User: The target is putative pterin-4-alpha-carbinolamine dehydratase 2 from Cupriavidus pinatubonensis: MTPLSPQARATLLAELPGWTDVDNRDAIQKRFTFPDFNAAFAFMTRVAIQAEKADHHPEWFNVYNRVDITLSTHDANGLTQRDIDLAHFIERAAASLRVE

The starting antibody Fv is: VH: QVQLVQSGAEVKKPGASVKVSCKASGYTFTSYGMHWVRQAPGQGLEWIGYIYPEYGAIYYNQKFKNRVTMTRDTSTSTAYMELSRLRSEDTAVYYCARFIVDESRENDLEYIWGQGTTLTVSS VL: DIQMTQSPSSLSASVGDRVTITCKASQSVSFLGVNLLNWYQQKPGKAPKLLIYAASFLQSGVPSRFSGSGSGTDFTLTISPVQAEDFATYYCQQTPNIPYTFGAGTKLELK

The two are predicted to dock like this:
Amino acid sequence: MTPLSPQARATLLAELPGWTDVDNRDAIQKRFTFPDFNAAFAFMTRVAIQAEKADHHPEWFNVYNRVDITLSTHDANGLTQRDIDLAHFIERAAASLRVE
Amino acid sequence: QVQLVQSGAEVKKPGASVKVSCKASGYTFTSYGMHWVRQAPGQGLEWIGYIYPEYGAIYYNQKFKNRVTMTRDTSTSTAYMELSRLRSEDTAVYYCARFIVDESRENDLEYIWGQGTTLTVSS
Amino acid sequence: DIQMTQSPSSLSASVGDRVTITCKASQSVSFLGVNLLNWYQQKPGKAPKLLIYAASFLQSGVPSRFSGSGSGTDFTLTISPVQAEDFATYYCQQTPNIPYTFGAGTKLELK
């Protein structure tokens, strides 16, 4: 499995505002902040269920209301469409749990 | 081969709504974003918005925010764009379009357009 | 919103000529080290056809007489040599910034 071409990668990531490169790694990352731990944990629970369904899992860290997420495809040694697809799910899950 | 086929021409009166469909075939419908673009007679192109069909994630051009709704039916591989409270200025050809990543071309891009749907808004 | 300024708005050429069309963005369209600038060709009554994406990459099936260059805010599309089928309207588009925006177009006409 090979990673996305640089131009494909950039084009698809332009559809995902707020995700940034990880230094010295073909991976993307984003920090999510919620009103409280309950919302952050609900968000992580929804993402965990989808990740298991897709057999594609994030690298992540949680402190209270903050969740830091990093995405990459280990077998490709870089970013693939699987990461893009999961990022879109993560964005929808985050939006549904933020008070607007 | 990926193909986008749109619904037929529409004639509407001011104040009405229109719903344009865009059926995808060939590649997985849910794996790529679907864009909507319009072109008024004799004018340039204008981006309306975007939907990611798998999860229904949606982005709108703020110009259309309260008048446009984008949806999809994954069972029929069809995206929809509905524009409400139509005005004569909404007379245009409406296109759906999408990028696909072609794994057989080393994960490079191909950009596919529908044939267009002509909307005429007149009293 | 990023404004995309194309010039000229129209030009005339003969078959065999070299033609250059420019597109200037009101701010940089570079994203993750890639210039996200597309070029389209459109003939009357037809959908736009992608020629160039990411400033300089040819879409599959596009003849090599089309080429794109530029970075940041300033971009060019070059057609050399112009063929009879190249008389059309050309649009640039930026994609890193929502709303995605197009230039107003450049009409290439037979001299």
């Amino acid at each position: 499995m090979t990673p996305l071409s640089p131009q494909a990668r950039a084009t698809l990531l332009a559809e995902l505002p707020g995700w940034t490169d990880v230094d010295n790694r073909d991976a993307i990352q984003k920090r999510f902040t919620f009103p409280d731990f309950n919302a952050a944990f609900a968000f992580m629970t929804r993402v965990a269920i989808q990740a298991e369904k897709a057999d594609h899992h994030p690298e992540w860290f949680n402190v209270y209301n903050r969740v830091d997420i990093t995405l990459s495809t280990h077998d490709a040694n870089g970013l693939t469409q699987r990461d893009i697809d999961l990022a879109h799910f993560i964005e929808r899950a985050a939006a549904s749990l933020r008070v607007e | 081969q990926v193909q986008l086929v749109q619904s037929g021409a529409e004639v509407k009166k001011p104040g009405a709504s229109v719903k344009v469909s865009c059926k995808a075939s060939g590649y997985t419908f849910t794996s790529y974003g679907m864009h909507w673009v319009r072109q008024a007679p004799g004018q340039g192109l204008e981006w309306i918005g975007y939907i990611y069909p798998e999860y229904g994630a949606i982005y709108y051009n703020q110009k259309f925010k309260n008048r446009v709704t984008m949806t999809r039916d994954t069972s029929t591989s069809t995206a929809y764009m509905e524009l409400s409270r139509l005005r004569s200025e909404d007379t245009a050809v409406y296109y759906c379009a999408r990028f696909i990543v072609d794994e057989s071309r080393e994960n490079d891009l191909e950009y596919i357009w529908g044939q267009g749907t002509t909307l005429t808004v007149s009293s | 919103d990023i404004q995309m300024t194309q010039s000229p708005s129209s030009l005339s050429a003969s078959v065999g000529d070299r033609v250059t069309i420019t597109c200037k963005a009101s701010q940089s369209v570079s994203f993750l080290g890639v210039n996200l600038l597309n070029w389209y060709q459109q003939k009357p009554g037809k959908a736009p056809k992608l020629l160039i994406y990411a400033a300089s990459f040819l879409q599959s099936g596009v003849p090599s007489r089309f080429s794109g260059s530029g970075s940041g805010t300033d971009f060019t599309l070059t057609i050399s040599p112009v063929q009879a089928e190249d008389f059309a309207t050309y649009y640039c588009q930026q994609t890193p910034n929502i709303p995605y925006t197009f230039g107003a177009g450049t009409k290439l006409e037979l001299k």

Where do they meet?

Reply: VH CDR-H2 covers target Asp85, His88 and Phe89, while CDR-H3 and VL meet the target helix around Gln7 to Ala14. VH His35 and VH Tyr50 hydrogen-bond to target Glu15. All structures and outcomes here are computed, not measured.

Numbering is sequential along each chain, not an antibody scheme. Residues without a VH or VL label belong to the target.

User: Step 1 makes VH Y32H and VL F31M. The tyrosine rests against Gln81, the phenylalanine against Ala10, Leu13 and Ala14. Does this variant bind more tightly than the start?

Reply: No, predicted binding is weaker, so the start remains the incumbent, the best design so far. The histidine makes no lasting contact and the methionine loses Ala10. Either lost ring could be responsible.

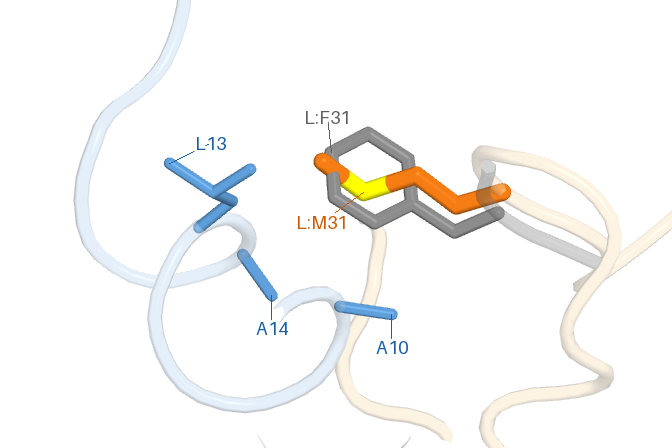
VL F31M beside Ala10, Leu13 and Ala14, with the old side chain gray, the new orange and target residues blue. Throughout, dashed lines are the polar contacts of just the one model drawn; the text follows the consensus of the predictions, so the two can differ.

User: Step 2 combines VH Y32L, at the Gln81 contact, with VH G56W and A57Y, where both old residues graze Arg92. Is complex formation favoured or disfavoured?

Reply: Neither, in the prediction. The leucine adds Leu12, the tryptophan covers His88, Phe89 and Arg92, and the tyrosine reaches Pro17, His88 and Glu91. VH Tyr52 and VH Tyr55 each lose a hydrogen bond, perhaps offsetting the extra packing.

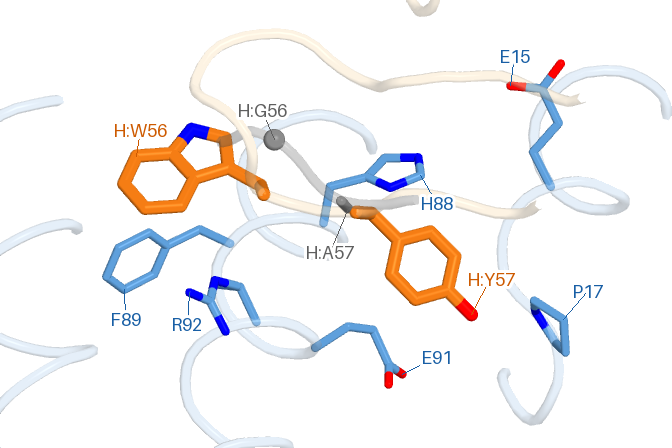
VH A57Y and G56W with Pro17, His88, Phe89, Glu91 and Arg92.

User: Step 3 makes VH Y55Q with VL F31V and Y100H. VH Tyr55 hydrogen-bonds to Gln50 and Asp85 and lies against His88 and Phe89; VL Phe31 covers Ala10, Leu13 and Ala14; VL Tyr100 brushes Ala14 and Glu15. Is the association less stable?

Reply: Yes, it is modelled as less stable. The glutamine keeps only Phe89, the valine scarcely reaches Ala10, and the histidine holds nothing consistently. The smaller side chains probably surrender too much surface.

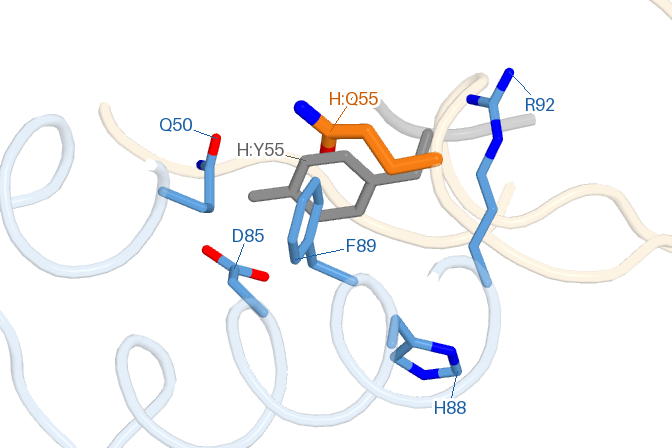
VH Y55Q with Gln50, Asp85, His88, Phe89 and Arg92.

User: Step 4 makes VH D108E and VL F57I, both at Gln7 contacts, plus VL F31Y over Ala10, Leu13 and Ala14. Is it a downgrade?

Reply: No, the prediction is a lateral move. The glutamate hydrogen-bonds to Ser5 instead, and the isoleucine keeps Gln7. The tyrosine loses Ala10 but bonds to the Trp19 backbone. These look like even trades.

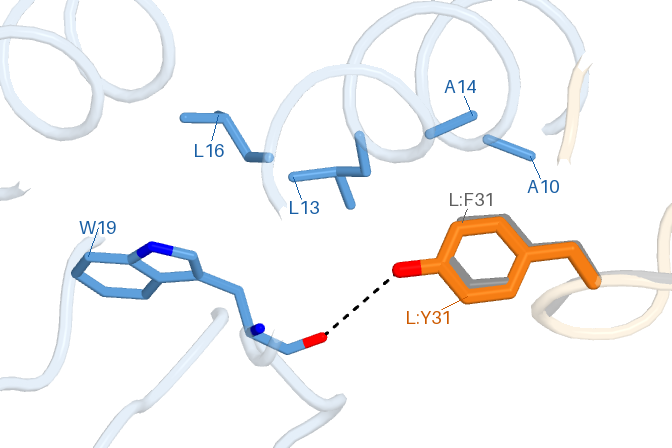
VL F31Y with Ala10, Leu13, Ala14 and Trp19.

User: Step 5 makes VH H35Y and L109I. The histidine hydrogen-bonds to Glu15; the leucine touches Ala8 and Thr11. Is binding tighter?

Reply: No, computed binding is essentially unchanged. The tyrosine preserves the Glu15 bond and adds packing there, while the isoleucine keeps only Thr11. Both seem adequate stand-ins.

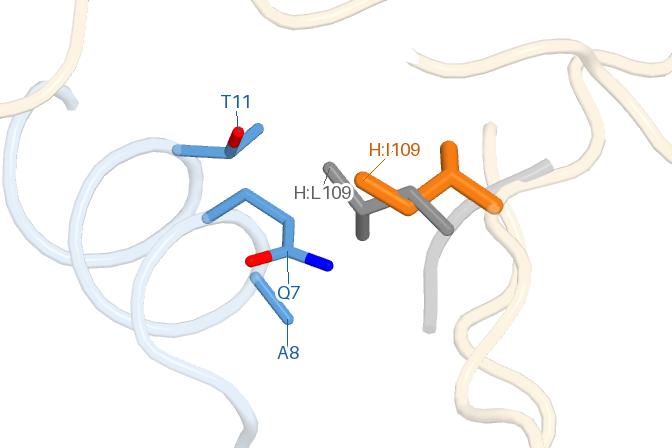
VH L109I with Gln7, Ala8 and Thr11.

User: Step 6 pairs VL F31L, replacing the ring over Ala10, Leu13 and Ala14, with VL T95R, where threonine skims Ala14. Is complex formation favoured?

Reply: It is predicted to be slightly disfavoured. The arginine forms a salt bridge with Glu15, but the leucine retains only Ala14, and VH Tyr55 loses hydrogen bonds. The charge pair may not repay those losses.

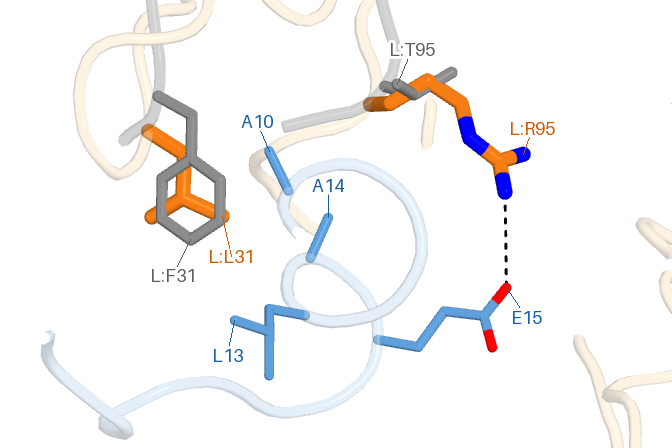
VL F31L and T95R with Ala10, Leu13, Ala14 and Glu15.

User: Step 7 makes VH L109I at Ala8 and Thr11, VL F57I at Gln7, and VL Y100F at the fringe of Ala14 and Glu15. Does that destabilise the association?

Reply: No, modelled stability is about the same. The VH isoleucine keeps Ala8, the VL isoleucine keeps Gln7, and the phenylalanine stays peripheral. These positions apparently tolerate other hydrophobic shapes.

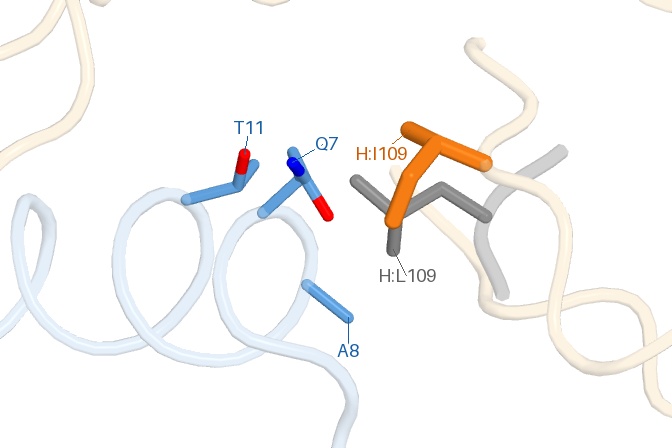
VH L109I beside Gln7, Ala8 and Thr11.

User: Step 8 makes VL F31Y, again over Ala10, Leu13 and Ala14, and VL P96L, where proline grazes Ala14. Should it count as a downgrade?

Reply: Yes, a slight predicted one. Both replacements keep the old contacts, which therefore explain little. Elsewhere, VH Tyr55 loses its Asp85 bond and VH Phe99 leaves Thr11, possibly through a small shift in fit.

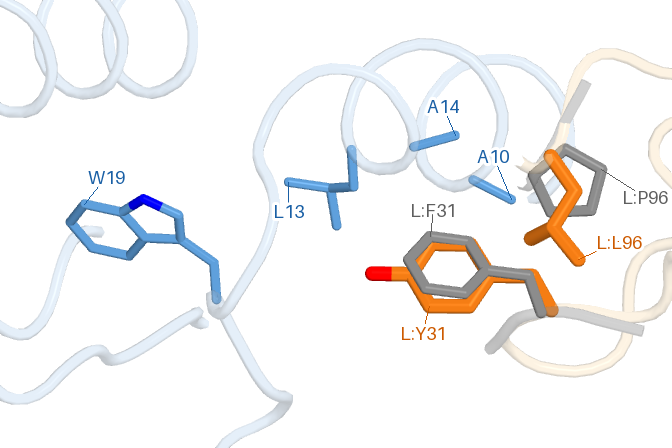
VL F31Y and P96L with Ala10, Leu13, Ala14 and Trp19.

User: Step 9 makes VH E54K with VL L32F and Y100F. The glutamate just reaches Asp85, the leucine sits on Ala10 and Leu13, and the tyrosine brushes Ala14 and Glu15. Does it bind more tightly?

Reply: Yes, predicted binding is tighter, and this becomes the incumbent. VH Lys54 forms a salt bridge with Asp85, VL Phe32 spans Leu13, Thr20 and Asp21, and VL Phe100 remains marginal. Turning like charges into opposite ones and adding a broad ring could both help, though neither is tested alone.

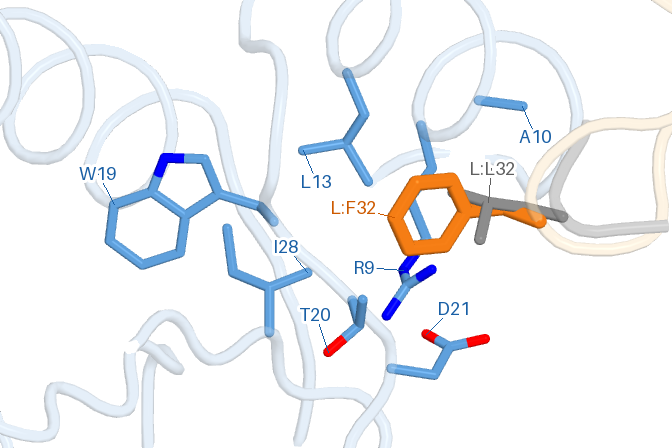
VL L32F with Ala10, Leu13, Thr20 and Asp21.

User: Step 10 makes VH Y32H, K54S and D108Q, at the Gln81 contact, the Asp85 salt bridge and a Gln7 hydrogen bond respectively. Is complex formation favoured or disfavoured?

Reply: Neither, as computed. The histidine and serine hardly reach their partners, and the glutamine has no stable contact. This suggests that all three interactions are dispensable, even the salt bridge.

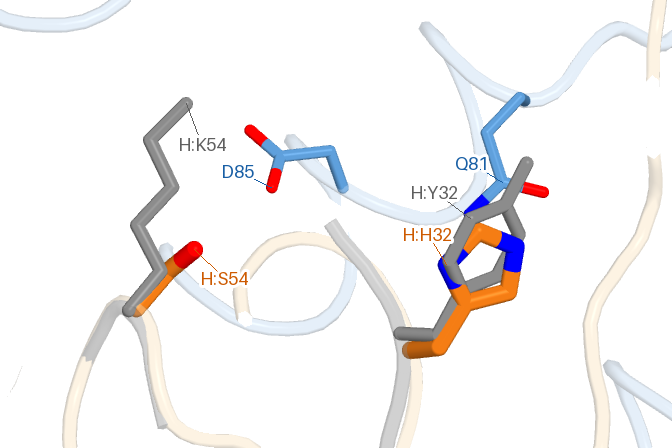
VH K54S and Y32H with Gln81 and Asp85.

User: Step 11 makes VH Y55F and A57L with VL F32L. The tyrosine hydrogen-bonds to Gln50 and Asp85, the alanine grazes Arg92, and the phenylalanine spans Leu13, Thr20 and Asp21. Is the association less stable?

Reply: No, expected stability is similar. VH Phe55 loses the hydroxyl's bonds but keeps most ring contacts. VH Leu57 gains His88, Glu91 and Arg92, while VL Leu32 meets Ala10, Leu13, Asp21 and Ile28. Gains and losses may cancel.

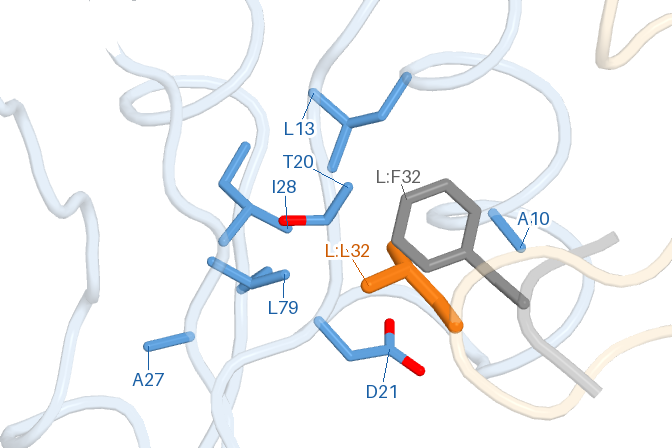
VL F32L with Ala10, Leu13, Thr20, Asp21 and Ile28.

User: Step 12 pairs VH A57L, at the edge of Arg92, with VH F99Y, whose old ring rests on Thr11. Is this a downgrade?

Reply: No, it is a predicted upgrade and the new incumbent. The leucine again lies against His88, Glu91 and Arg92, and the tyrosine keeps Thr11. Leucine plausibly fills space that alanine leaves empty, although the added hydroxyl may contribute too.

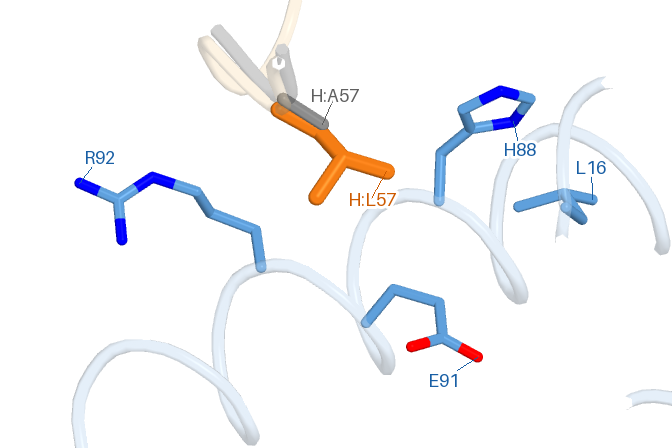
VH A57L with Leu16, His88, Glu91 and Arg92.

User: Step 13 makes VH Y99F at Thr11, VH D108E where aspartate now only skims Gln7, and VL F32L, whose ring now covers Ala10, Leu13, Trp19 to Asp21, and Ile28. Is binding tighter?

Reply: No, modelled binding is weaker. The phenylalanine adds Leu12 and the glutamate bonds to Ser5 and Gln7, but the leucine gives up Leu13, Trp19 and Thr20 while gaining Leu79. Poorer coverage there may matter, though step 11 absorbs the same substitution in different company.

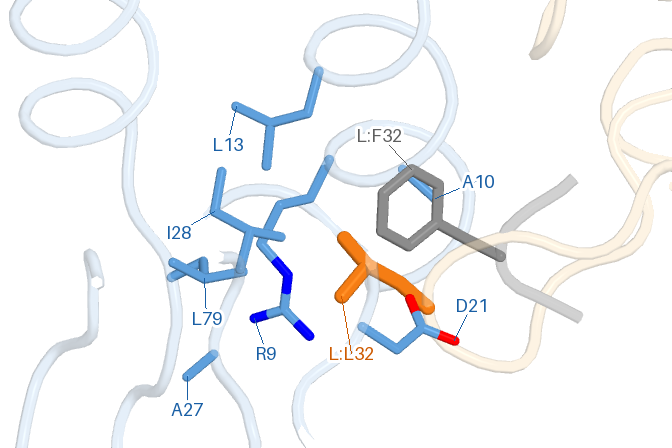
VL F32L with Ala10, Leu13, Asp21, Ile28 and Leu79.

User: Step 14 makes VH Y52Q and V101S with VL T95F. The tyrosine bonds to Asp85 and leans on His88, the valine touches Leu4, and the threonine skims Ala14. Is complex formation favoured?

Reply: It is strongly disfavoured in the prediction. The glutamine keeps only His88, the serine has no lasting contact, and the phenylalanine presses on Thr11 and Ala14. VH Tyr50 also loses its Glu15 bond. Lost anchors, added bulk or both may unsettle the interface.

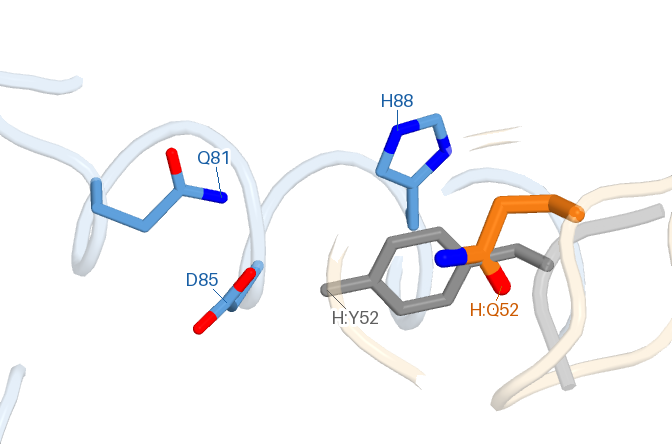
VH Y52Q with Gln81, Asp85 and His88.

User: Step 15 makes VH S31D and L109V with VL I98F. The serine's backbone bonds to Gln81, the leucine touches Ala8, Thr11 and Leu12, and the isoleucine just reaches Pro17. Does the association become less stable?

Reply: No, it is predicted to be slightly more stable, making this the incumbent. The aspartate keeps the backbone bond, the valine retains Ala8 and Thr11, and the phenylalanine settles against Glu15 and Pro17. That packing is a plausible but unisolated cause.

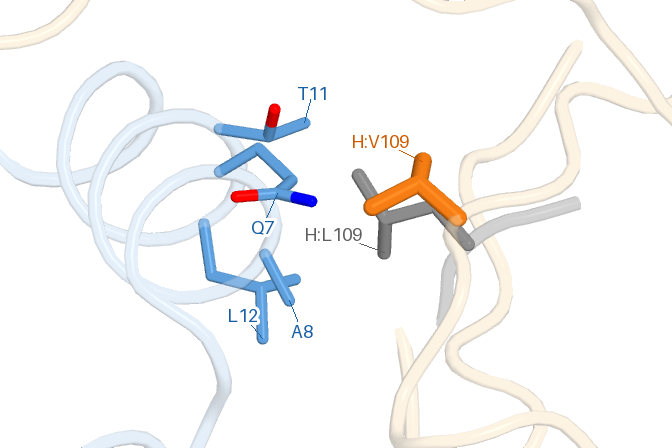
VH L109V with Gln7, Ala8, Thr11 and Leu12.

User: Which design is best overall?

Reply: The step 15 design, predicted to be far better than the start. It carries VH S31D, E54K, A57L, F99Y and L109V, with VL L32F, I98F and Y100F: VH: QVQLVQSGAEVKKPGASVKVSCKASGYTFTDYGMHWVRQAPGQGLEWIGYIYPKYGLIYYNQKFKNRVTMTRDTSTSTAYMELSRLRSEDTAVYYCARYIVDESRENDVEYIWGQGTTLTVSS VL: DIQMTQSPSSLSASVGDRVTITCKASQSVSFFGVNLLNWYQQKPGKAPKLLIYAASFLQSGVPSRFSGSGSGTDFTLTISPVQAEDFATYYCQQTPNFPFTFGAGTKLELK

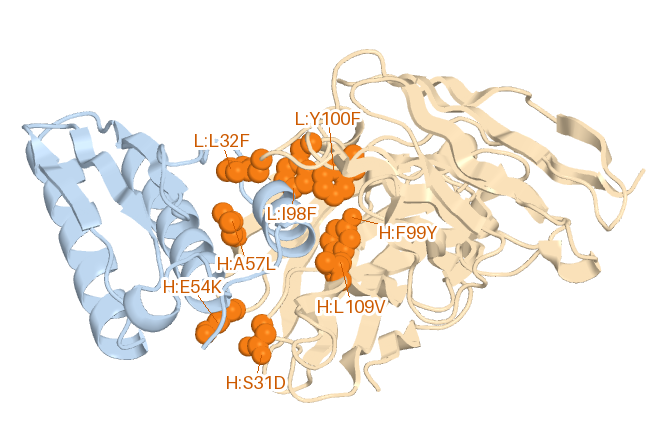
The final complex, target pale blue and binder pale orange, with side chains that differ from the start as orange spheres.

User: What does this target want from a binder?

Reply: Around Asp85 to Arg92, the predictions favour tyrosine at VH 52, an aromatic ring at VH 55 and leucine at VH 57; lysine at VH 54 suits Asp85 but appears optional. Glu15 takes hydrogen bonds from VH 35 and VH 50. Along the helix bearing Thr11 and Leu13 and the loop after it, they favour phenylalanines at VL 31, 32 and 98, tyrosine at VH 99, and compact hydrophobic residues at VH 101 and 109.

They disfavour variants with nonaromatic residues at VL 31, glutamine at VH 52 or 55, serine at VH 101, or bulk at VL 95, although each warning rests on substitutions made in combination.